# Side-chain requirements for a minibinder against a Bacteroidales nucleotidyl transferase domain

The target was a polymerase nucleotidyl transferase domain-containing protein from Bacteroidales, possibly represented here by a single domain. The site comprised strands bearing acidic residues and the largely hydrophobic helical surfaces beside them.

Target sequence: MKQQIINKLRGFFSLQPIEKAWVFGSCSRGEETKDSDIDILVRFDSHARITLFKYAGMVEALSQLLHRKVDLVEEGQLKDFAVSSVDRDKILVYEREA

Starting 90-residue minibinder: SESLYYRNYQAGGEEPTEEEKKLLISYYKKLFERGISEGIARYKARMFARRLSDEQVKEFLERLEKEVKDEGARRRFERFRELVEEFKRQ

This is the structural model for those sequences.
């Protein structure tokens, strides 16, 4: 994954109620093309609750920022076997500084 | 706390605008066109069922039914609707 994309992700996430974010899927396995979707696993702040409208807004803003199709998946919300696959592939790209 | 204030505003404060509704419809339409795994579909359906009122669930499923045209996306929407109904009964 290109450093410019990572820097844009970090800049965007620093303005959101997000503690950590990872990339998974094709981008995390080095299988991405210039047109590949970007799948992001997020850990929101522990007390934040994000409406679906806010969630969709973040996805759209990221897609416009990166010129790519983007989706977000919340950490801890997946079924067991889906969680296992994501955990193996994920690469940390953002963590809020203490 | 700040989180509780934030949740109250988002969960019960204001009715979403028509533009916000269209953006949400566009989000799910693109999701179904792209295709997702069963595990992700279940997560998204639970999120949908838990974060919308019963009236909103009905409204958005009806709008999605009208908006999703692609044959593959239609099949994924129908599976999603089944999952949403399952989670509503919990």
């Amino acid at each position: 994954m290109k450093q410019q994309i990572i820097n844009k992700l970090r800049g965007f996430f620093s303005l959101q109620p997000i503690e950590k974010a990872w990339v998974f899927g094709s981008c995390s396995r080095g299988e991405e093309t210039k047109d590949s979707d970007i799948d992001i696993l997020v850990r929101f702040d522990s007390h934040a609750r994000i409406t679906l409208f806010k969630y969709a807004g973040m996805v759209e803003a990221l897609s416009q920022l990166l010129h790519r199709k983007v989706d977000l998946v919340e950490e801890g919300q997946l079924k067991d076997f889906a969680v296992s696959s994501v955990d193996r592939d994920k690469i940390l790209v953002y963590e809020r500084e203490a | 706390s700040e989180s509780l204030y934030y949740r109250n505003y988002q969960a019960g404060g204001e009715e979403p605008t028509e533009e916000e509704k269209k953006l949400l419809i566009s989000y799910y339409k693109k999701l179904f066109e792209r295709g997702i795994s069963e595990g992700i579909a279940r997560y998204k359906a639970r999120m949908f069922a838990r974060r919308l009122s019963d009236e909103q669930v009905k409204e958005f499923l009806e709008r999605l039914e009208k908006e999703v045209k692609d044959e593959g996306a239609r099949r994924r929407f129908e599976r999603f609707r089944e999952l949403v109904e399952e989670f509503k009964r919990q």

All structures and binding outcomes were computed, not measured. Each variant was built on and compared with the baseline, the best design up to that point.

## Binder helices 2 and 3

The Lys30Trp+Tyr43Met variant was predicted to associate more readily than the starting design, and it became the baseline. On helix 2, Lys30 had formed a salt bridge with target Glu60, whereas tryptophan laid its broad ring against target Asp37, Lys69, Val70 and Asp71. On helix 3, Met43 gave up the tyrosine's hydrogen bonds to target Tyr55 and Glu74, kept target Val73 and Gln77, and reached target Phe81. New packing may have outweighed the lost polar bonds, but the pose shifted and neither substitution was tested alone.

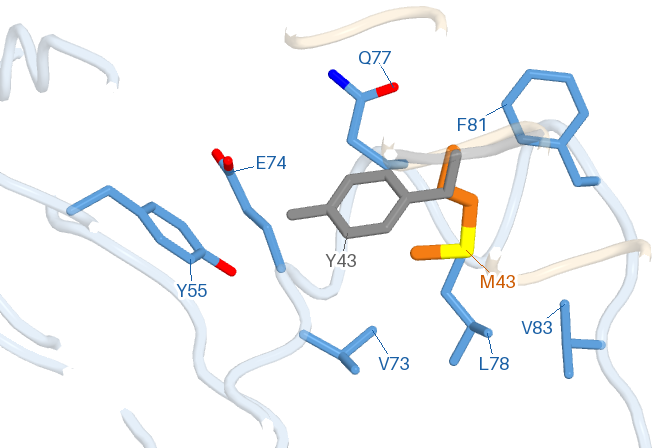
Tyr43Met, with the old side chain gray, the new one orange and target residues, including Tyr55, Glu74 and Phe81, blue. Throughout, dashed lines are the polar contacts of just the one model drawn; the discussion ignores those that don't recur across predictions.

As for Lys21Glu+Leu24Trp+Trp30Arg, the binder ended up with far worse predicted binding and could not be placed reliably. Helix 2 lost the Trp30 ring while gaining a bulky one where Leu24 had fitted against target Leu52, Phe53 and Ala56. Either change could have been costly; binder Lys21 had only grazed target Phe53.

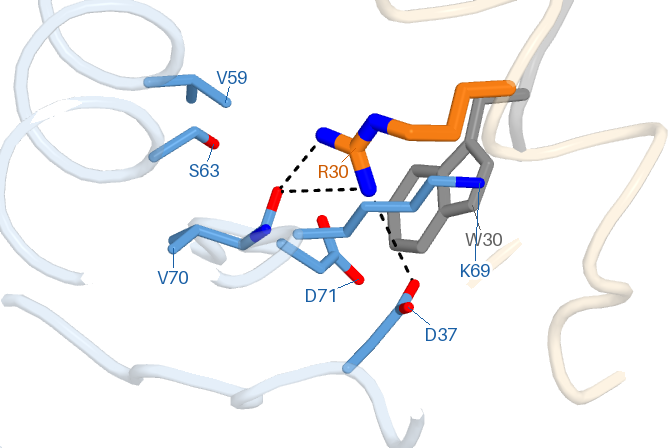
Trp30Arg beside target Asp37, Lys69, Val70 and Asp71.

Carrying Gly39Trp+Leu52Val, the binder was predicted to bind far worse than the baseline. Trp39, on helix 3, packed against target Val73, Phe81 and Val86 and hydrogen-bonded to target Ser84, but the pose moved. The shortened binder loop residue 52 and binder Phe60 both lost target Phe53, while binder Arg46 and Phe87 lost target Phe81. The added contacts apparently did not repay those displaced.

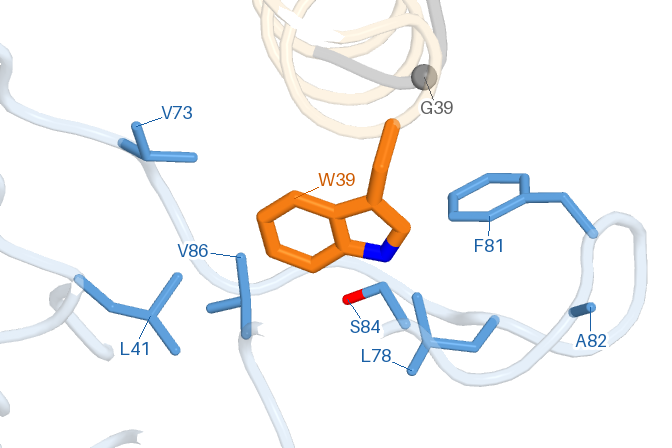
Gly39Trp among target Val73, Phe81, Ser84 and Val86.

## Basic side chains and the target's acidic residues

According to the model, Leu24Val+Ala41Thr+Arg51Lys left the interface about as strong, and it was not retained. Val24 kept target Leu52 and Phe53 but lost target Ala56, while binder Tyr28 gained target Leu52. On helix 3, Lys51 kept the hydrogen bond to the backbone of target Ile50 without the salt bridge to target Glu74. Binder position 41 made no lasting contact in either form.

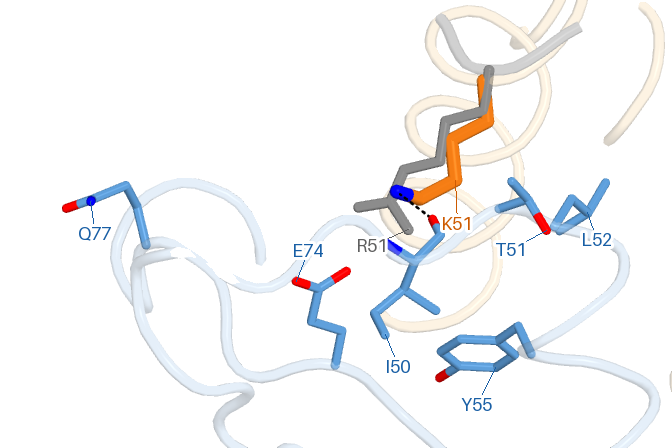
Arg51Lys near target Ile50, Leu52 and Glu74.

The Leu23Lys+Arg34Lys variant was predicted to associate less readily than the baseline. On helix 2, Lys23 still lay against target Glu60, and Lys34 retained salt bridges to target Asp39 and Asp71 while adding target Asp37. These contacts did not explain the decline.

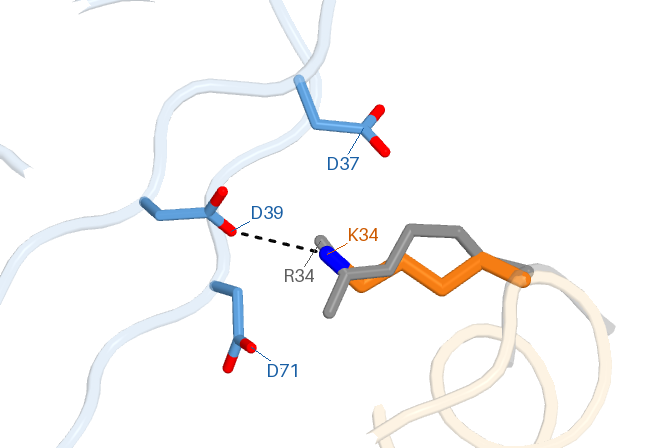
Arg34Lys facing target Asp37, Asp39 and Asp71.

With Arg51Asn+Phe87Ile, the binder ended up binding worse in the prediction, and its pose shifted. The short, neutral Asn51 lost the bonds to target Ile50 and Glu74 and scarcely reached target Leu52. On helix 5, Ile87 did not maintain the phenylalanine's contact with target Phe81, so two separate regions lost contacts together.

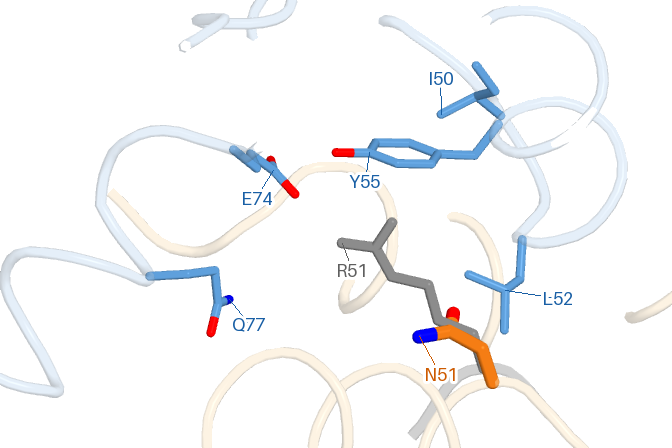
Arg51Asn with target Ile50, Leu52 and Glu74.

Carrying Pro16Asp+Lys44His, the binder was expected to bind worse than the baseline, and it adopted a different pose. Loop residue 16 traded packing against target Phe53 for contact with target Thr51 and hydrogen bonds to the backbone of target Leu52 and Phe53. On helix 3, His44 lost the lysine's salt bridge to target Asp71 and its bond to the backbone of target Leu72, plausibly because histidine is shorter and mostly uncharged.

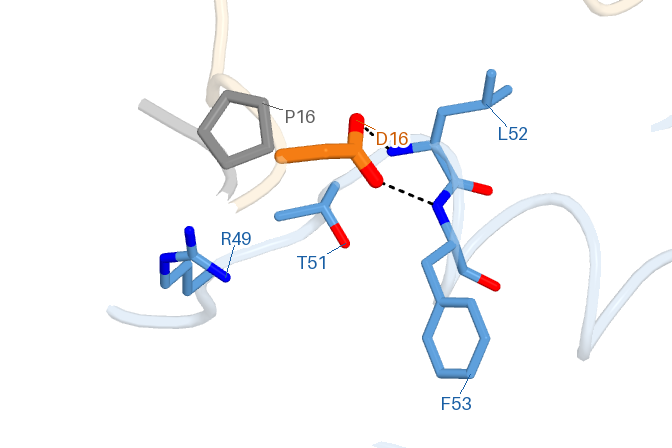
Pro16Asp near target Thr51, Leu52 and Phe53, with the old binder superposed on the new pose.

The model indicated that Met43Ser+Lys44Asn+Gln56Lys greatly weakened the interface, leaving no dependable pose. Serine probably could not cover target Val73, Gln77 and Phe81 as methionine had, and asparagine lacked the charge to pair with target Asp71. Binder Gln56, on helix 4, had only brushed target Phe53.

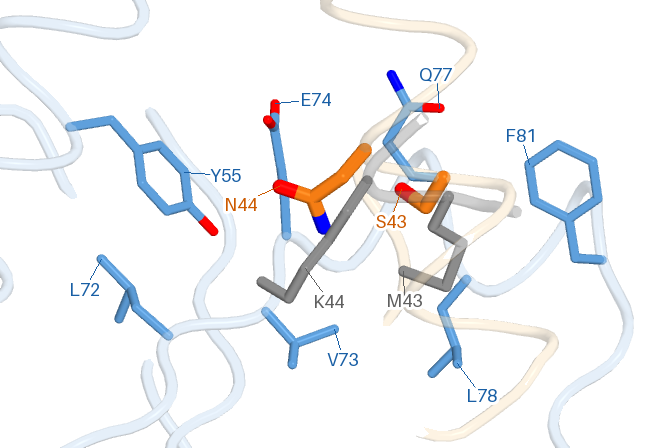
Met43Ser+Lys44Asn superposed on the earlier pose, near target Leu72, Val73, Gln77 and Phe81.

## Contacts around target Phe81, Asp71 and Phe53

The Leu31Phe+Arg46Pro+Phe48Leu variant was predicted to associate far less readily, and its placement was uncertain. Binder Arg46 had paired with target Asp80 and rested against target Phe81; proline, lacking a backbone amide hydrogen, may have distorted helix 3 there. The other substitutions altered side chains facing target Asp71 and Leu52, respectively, and could also have contributed.

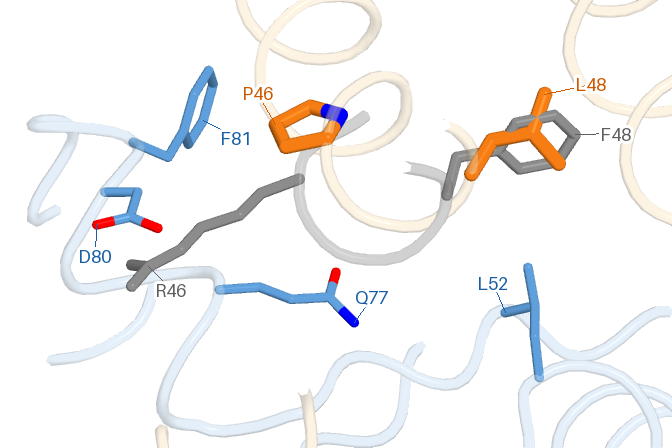
Arg46Pro+Phe48Leu with target Leu52, Gln77, Asp80 and Phe81.

As for Leu31Ala+Met43Leu+Phe48Tyr, predicted binding ended up far worse, with no credible arrangement of the complex. Alanine removed bulk beside target Asp71, leucine put a branched chain beside target Val73 and Phe81, and tyrosine added a hydroxyl near target Leu52. Their effects could not be separated, but even chemically modest changes were poorly tolerated in combination.

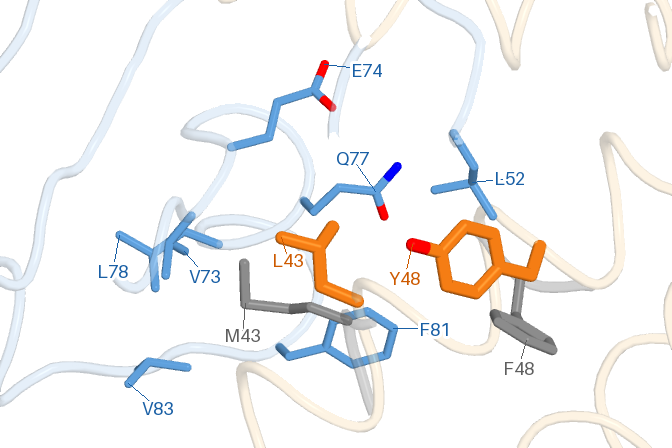
Met43Leu+Phe48Tyr superposed on the earlier pose, near target Leu52, Val73 and Phe81.

Carrying Arg51Lys+Phe60Leu, the binder was predicted to bind like the baseline, which stayed in place. Lys51 again kept target Ile50 and Leu52 while losing target Glu74. On helix 4, Leu60 still met target Phe53, suggesting that this contact did not require an aromatic partner.

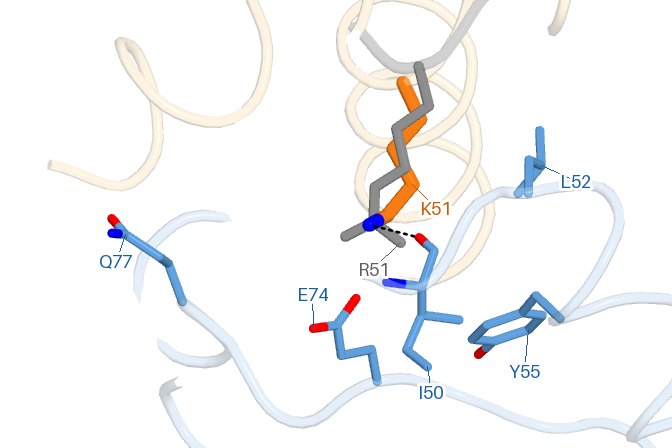
Arg51Lys beside target Ile50, Leu52, Tyr55 and Glu74.

In the model, Lys21Gln+Arg46Ala left interface strength essentially intact, and it was not carried forward. Ala46 exchanged target Asp80 and Phe81 for target Leu78, and Gln21 settled against target Phe53. Binder Ile40 gained target Phe24, while binder Tyr27 lost target Tyr55. The salt bridge to target Asp80 thus appeared dispensable, although the new packing may have compensated.

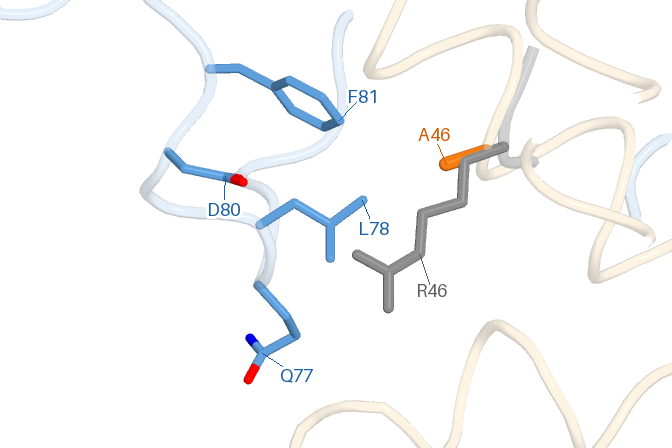
Arg46Ala near target Gln77, Leu78, Asp80 and Phe81.

The Leu31Met+Ile40Val variant was expected to associate less readily than the baseline. Met31, on helix 2, made only marginal contact with target Asp71, where leucine had packed. Val40, on helix 3, lost the isoleucine's faint contacts with target Val73 and Val83. Looser packing over the target's strands was a plausible cause.

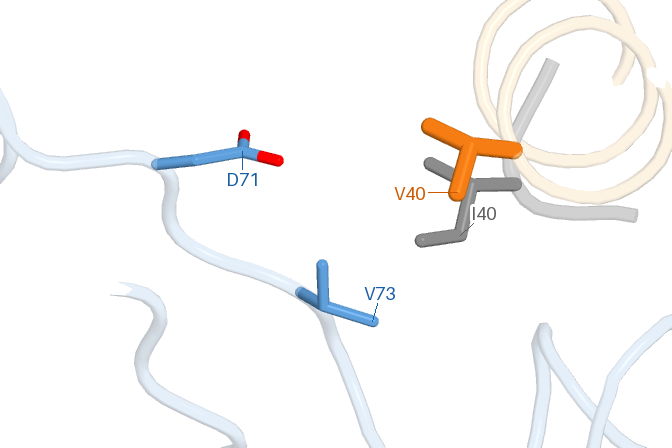
Ile40Val opposite target Asp71 and Val73.

With Leu31Arg+Arg42Tyr+Met43Phe, the binder ended up with worse computed binding. Arg31 added a salt bridge to target Asp71, Tyr42 kept target Phe81, and Phe43 exchanged target Val73 for Leu78. However, the pose shifted, separating binder Tyr27 from target Tyr55 and Leu72, and binder Trp30 from target Asp37. The extra charge pair apparently could not offset this rearrangement.

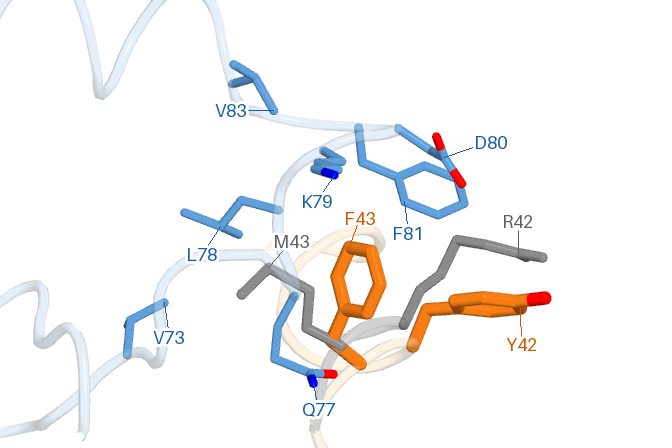
Arg42Tyr+Met43Phe among target Val73, Gln77, Leu78 and Phe81.

## The target helix bearing Leu52 and the adjoining strand

Carrying Glu20Asp+Leu23Glu+Gly39Ser, the binder was predicted to bind far worse than the baseline. On helix 2, the shorter Asp20 lost target Phe53, and residue 23 left target Glu60 to bond with the backbone of target Leu52. Repulsion between the two glutamates may have encouraged the shift in pose, in which binder Met47 also lost target Leu52. Binder Ser39 only skimmed target Phe81.

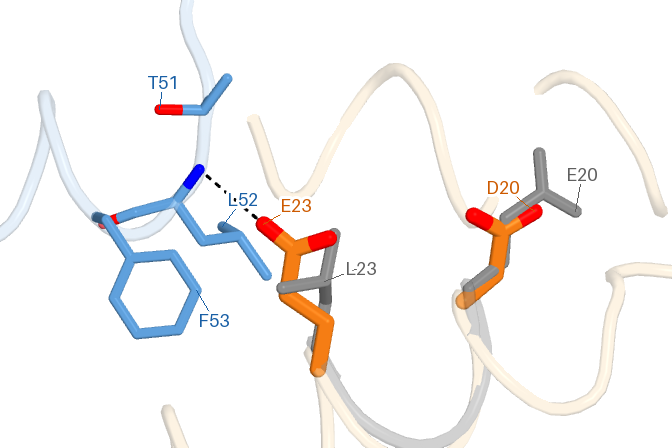
Glu20Asp+Leu23Glu near target Thr51, Leu52 and Phe53, with the old binder superposed on the new pose.

The model indicated that Arg51Lys+Leu52Val weakened the interface. Here Lys51 kept target Glu74 but lost target Ile50 and Leu52. Binder Val52 and Phe60 lost target Phe53, and binder Tyr27 and Met47 lost target Tyr55. Because Arg51Lys had twice been tolerated and both variants containing Leu52Val had declined, the shorter valine was the likelier cause.

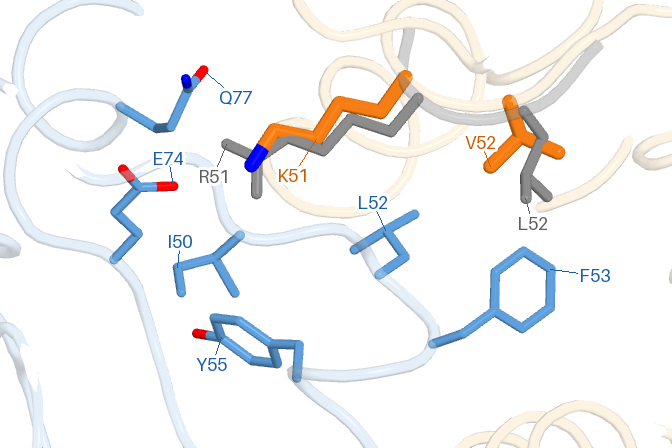
Arg51Lys+Leu52Val with target Ile50, Leu52, Phe53 and Glu74.

The Pro16Met+Arg46Lys+Phe60Tyr variant was predicted to associate far less readily. Met16 retained target Phe53, but Tyr60 lost it, perhaps because its hydroxyl suited the hydrophobic surroundings poorly. Lys46 kept target Phe81 without the salt bridge to target Asp80. That loss had been tolerated in the alanine variant and was unlikely to explain so large a decline alone.

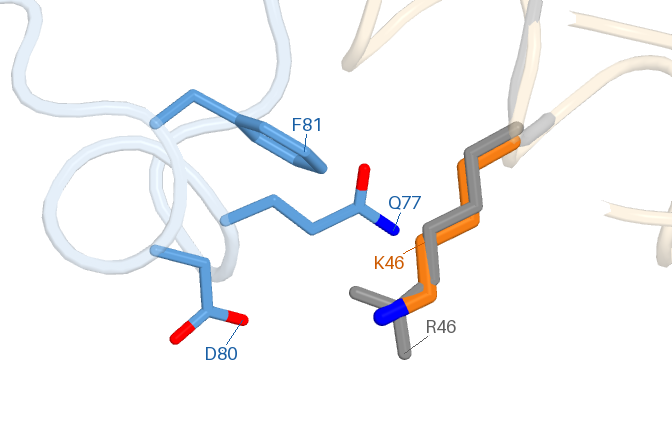
Arg46Lys beside target Gln77, Asp80 and Phe81.

As for Tyr27Leu+Arg51Thr, modelled binding ended up far worse, and the pose shifted. On helix 2, Leu27 kept target Val59 but lost target Tyr55 and, having no hydroxyl, the hydrogen bonds to target Asp71 and Leu72. Thr51 lost the bonds to target Ile50 and Glu74. Both replaced side chains had combined packing with polar bonding, which probably helped to align the helices.

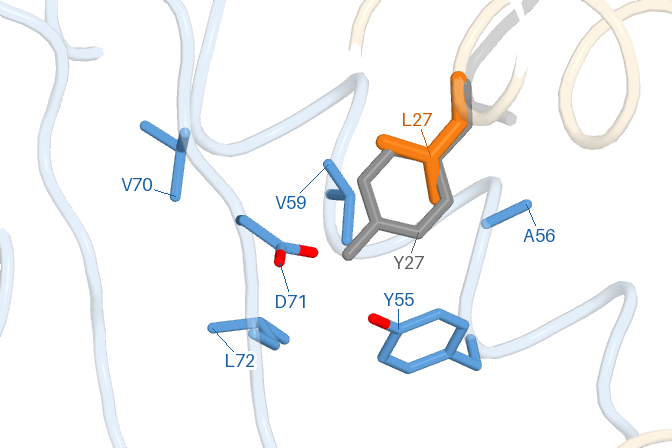
Tyr27Leu among target Tyr55, Val59, Asp71 and Leu72.

Carrying Leu24Val+Ser37Asp+Ile40Met, the binder was predicted to bind better than the baseline, and all three substitutions were kept. Met40 packed against target Val73, which isoleucine had hardly reached, while binder loop residue Asp37 made no lasting contact. Val24 again lost target Ala56 as binder Tyr28 gained target Leu52, and binder Leu31, Arg34 and Phe48 lost some packing. Since Leu24Val had appeared in a neutral variant, the reach of methionine was a plausible explanation, although no variant isolated it.

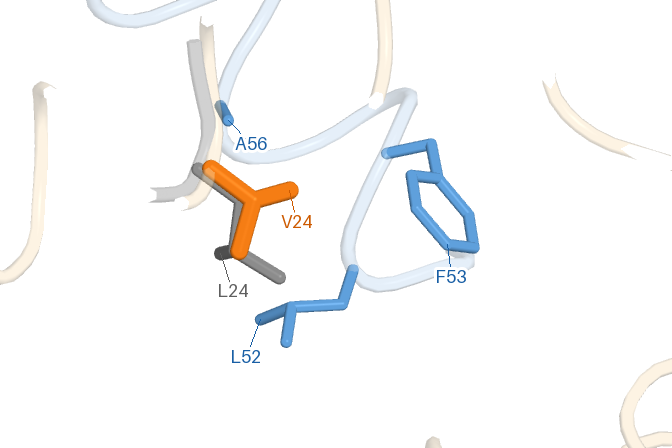
Leu24Val facing target Leu52, Phe53 and Ala56.

## The interface as a whole

The best design combined Leu24Val+Lys30Trp+Ser37Asp+Ile40Met+Tyr43Met. Its interface was modelled with confidence, and its predicted binding was far better than that of the starting design.

Final sequence: SESLYYRNYQAGGEEPTEEEKKLVISYYKWLFERGIDEGMARMKARMFARRLSDEQVKEFLERLEKEVKDEGARRRFERFRELVEEFKRQ

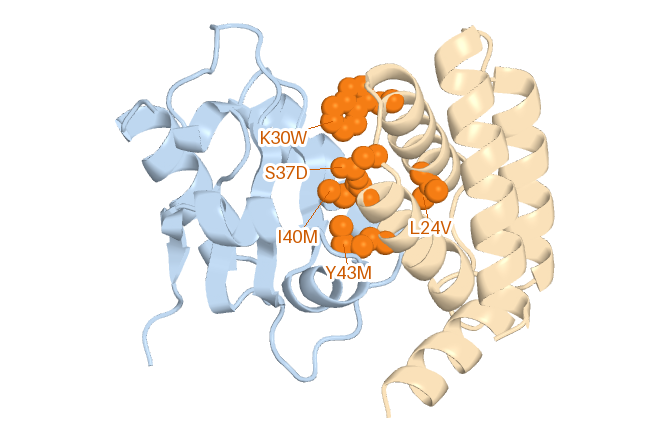
The final complex, with the target pale blue, the binder pale orange and side chains that differ from the start as orange spheres.

The predictions favored a binder that covered both hydrophobic patches and bonded to the acidic strands. Against target Leu52 and Phe53, they favored nonpolar binder side chains: Pro16, leucine or valine at 24, Met47, Leu52, and phenylalanine or leucine at 60. Around target Val73 and Phe81, they favored flexible methionines at binder positions 40 and 43, accompanied by binder Arg42 and Phe87.

Around target Asp71, the preferred binder residues were Tyr27 with its ring and hydroxyl, the broad Trp30, and the positively charged Arg34 and Lys44. Binder position 51 was best served by a long basic side chain able to reach the backbone of target Ile50.

Because substitutions always came in groups, the features to avoid remained inferences. The predictions disfavored variants with shortened side chains at binder positions 44, 51 or 52, loss of binder Tyr27, an acid facing target Glu60, proline within helix 3, tryptophan at binder positions 24 or 39, or added hydroxyls at binder positions 48 or 60. They favored new packing that preserved the existing hold on target Phe53, Asp71 and Phe81.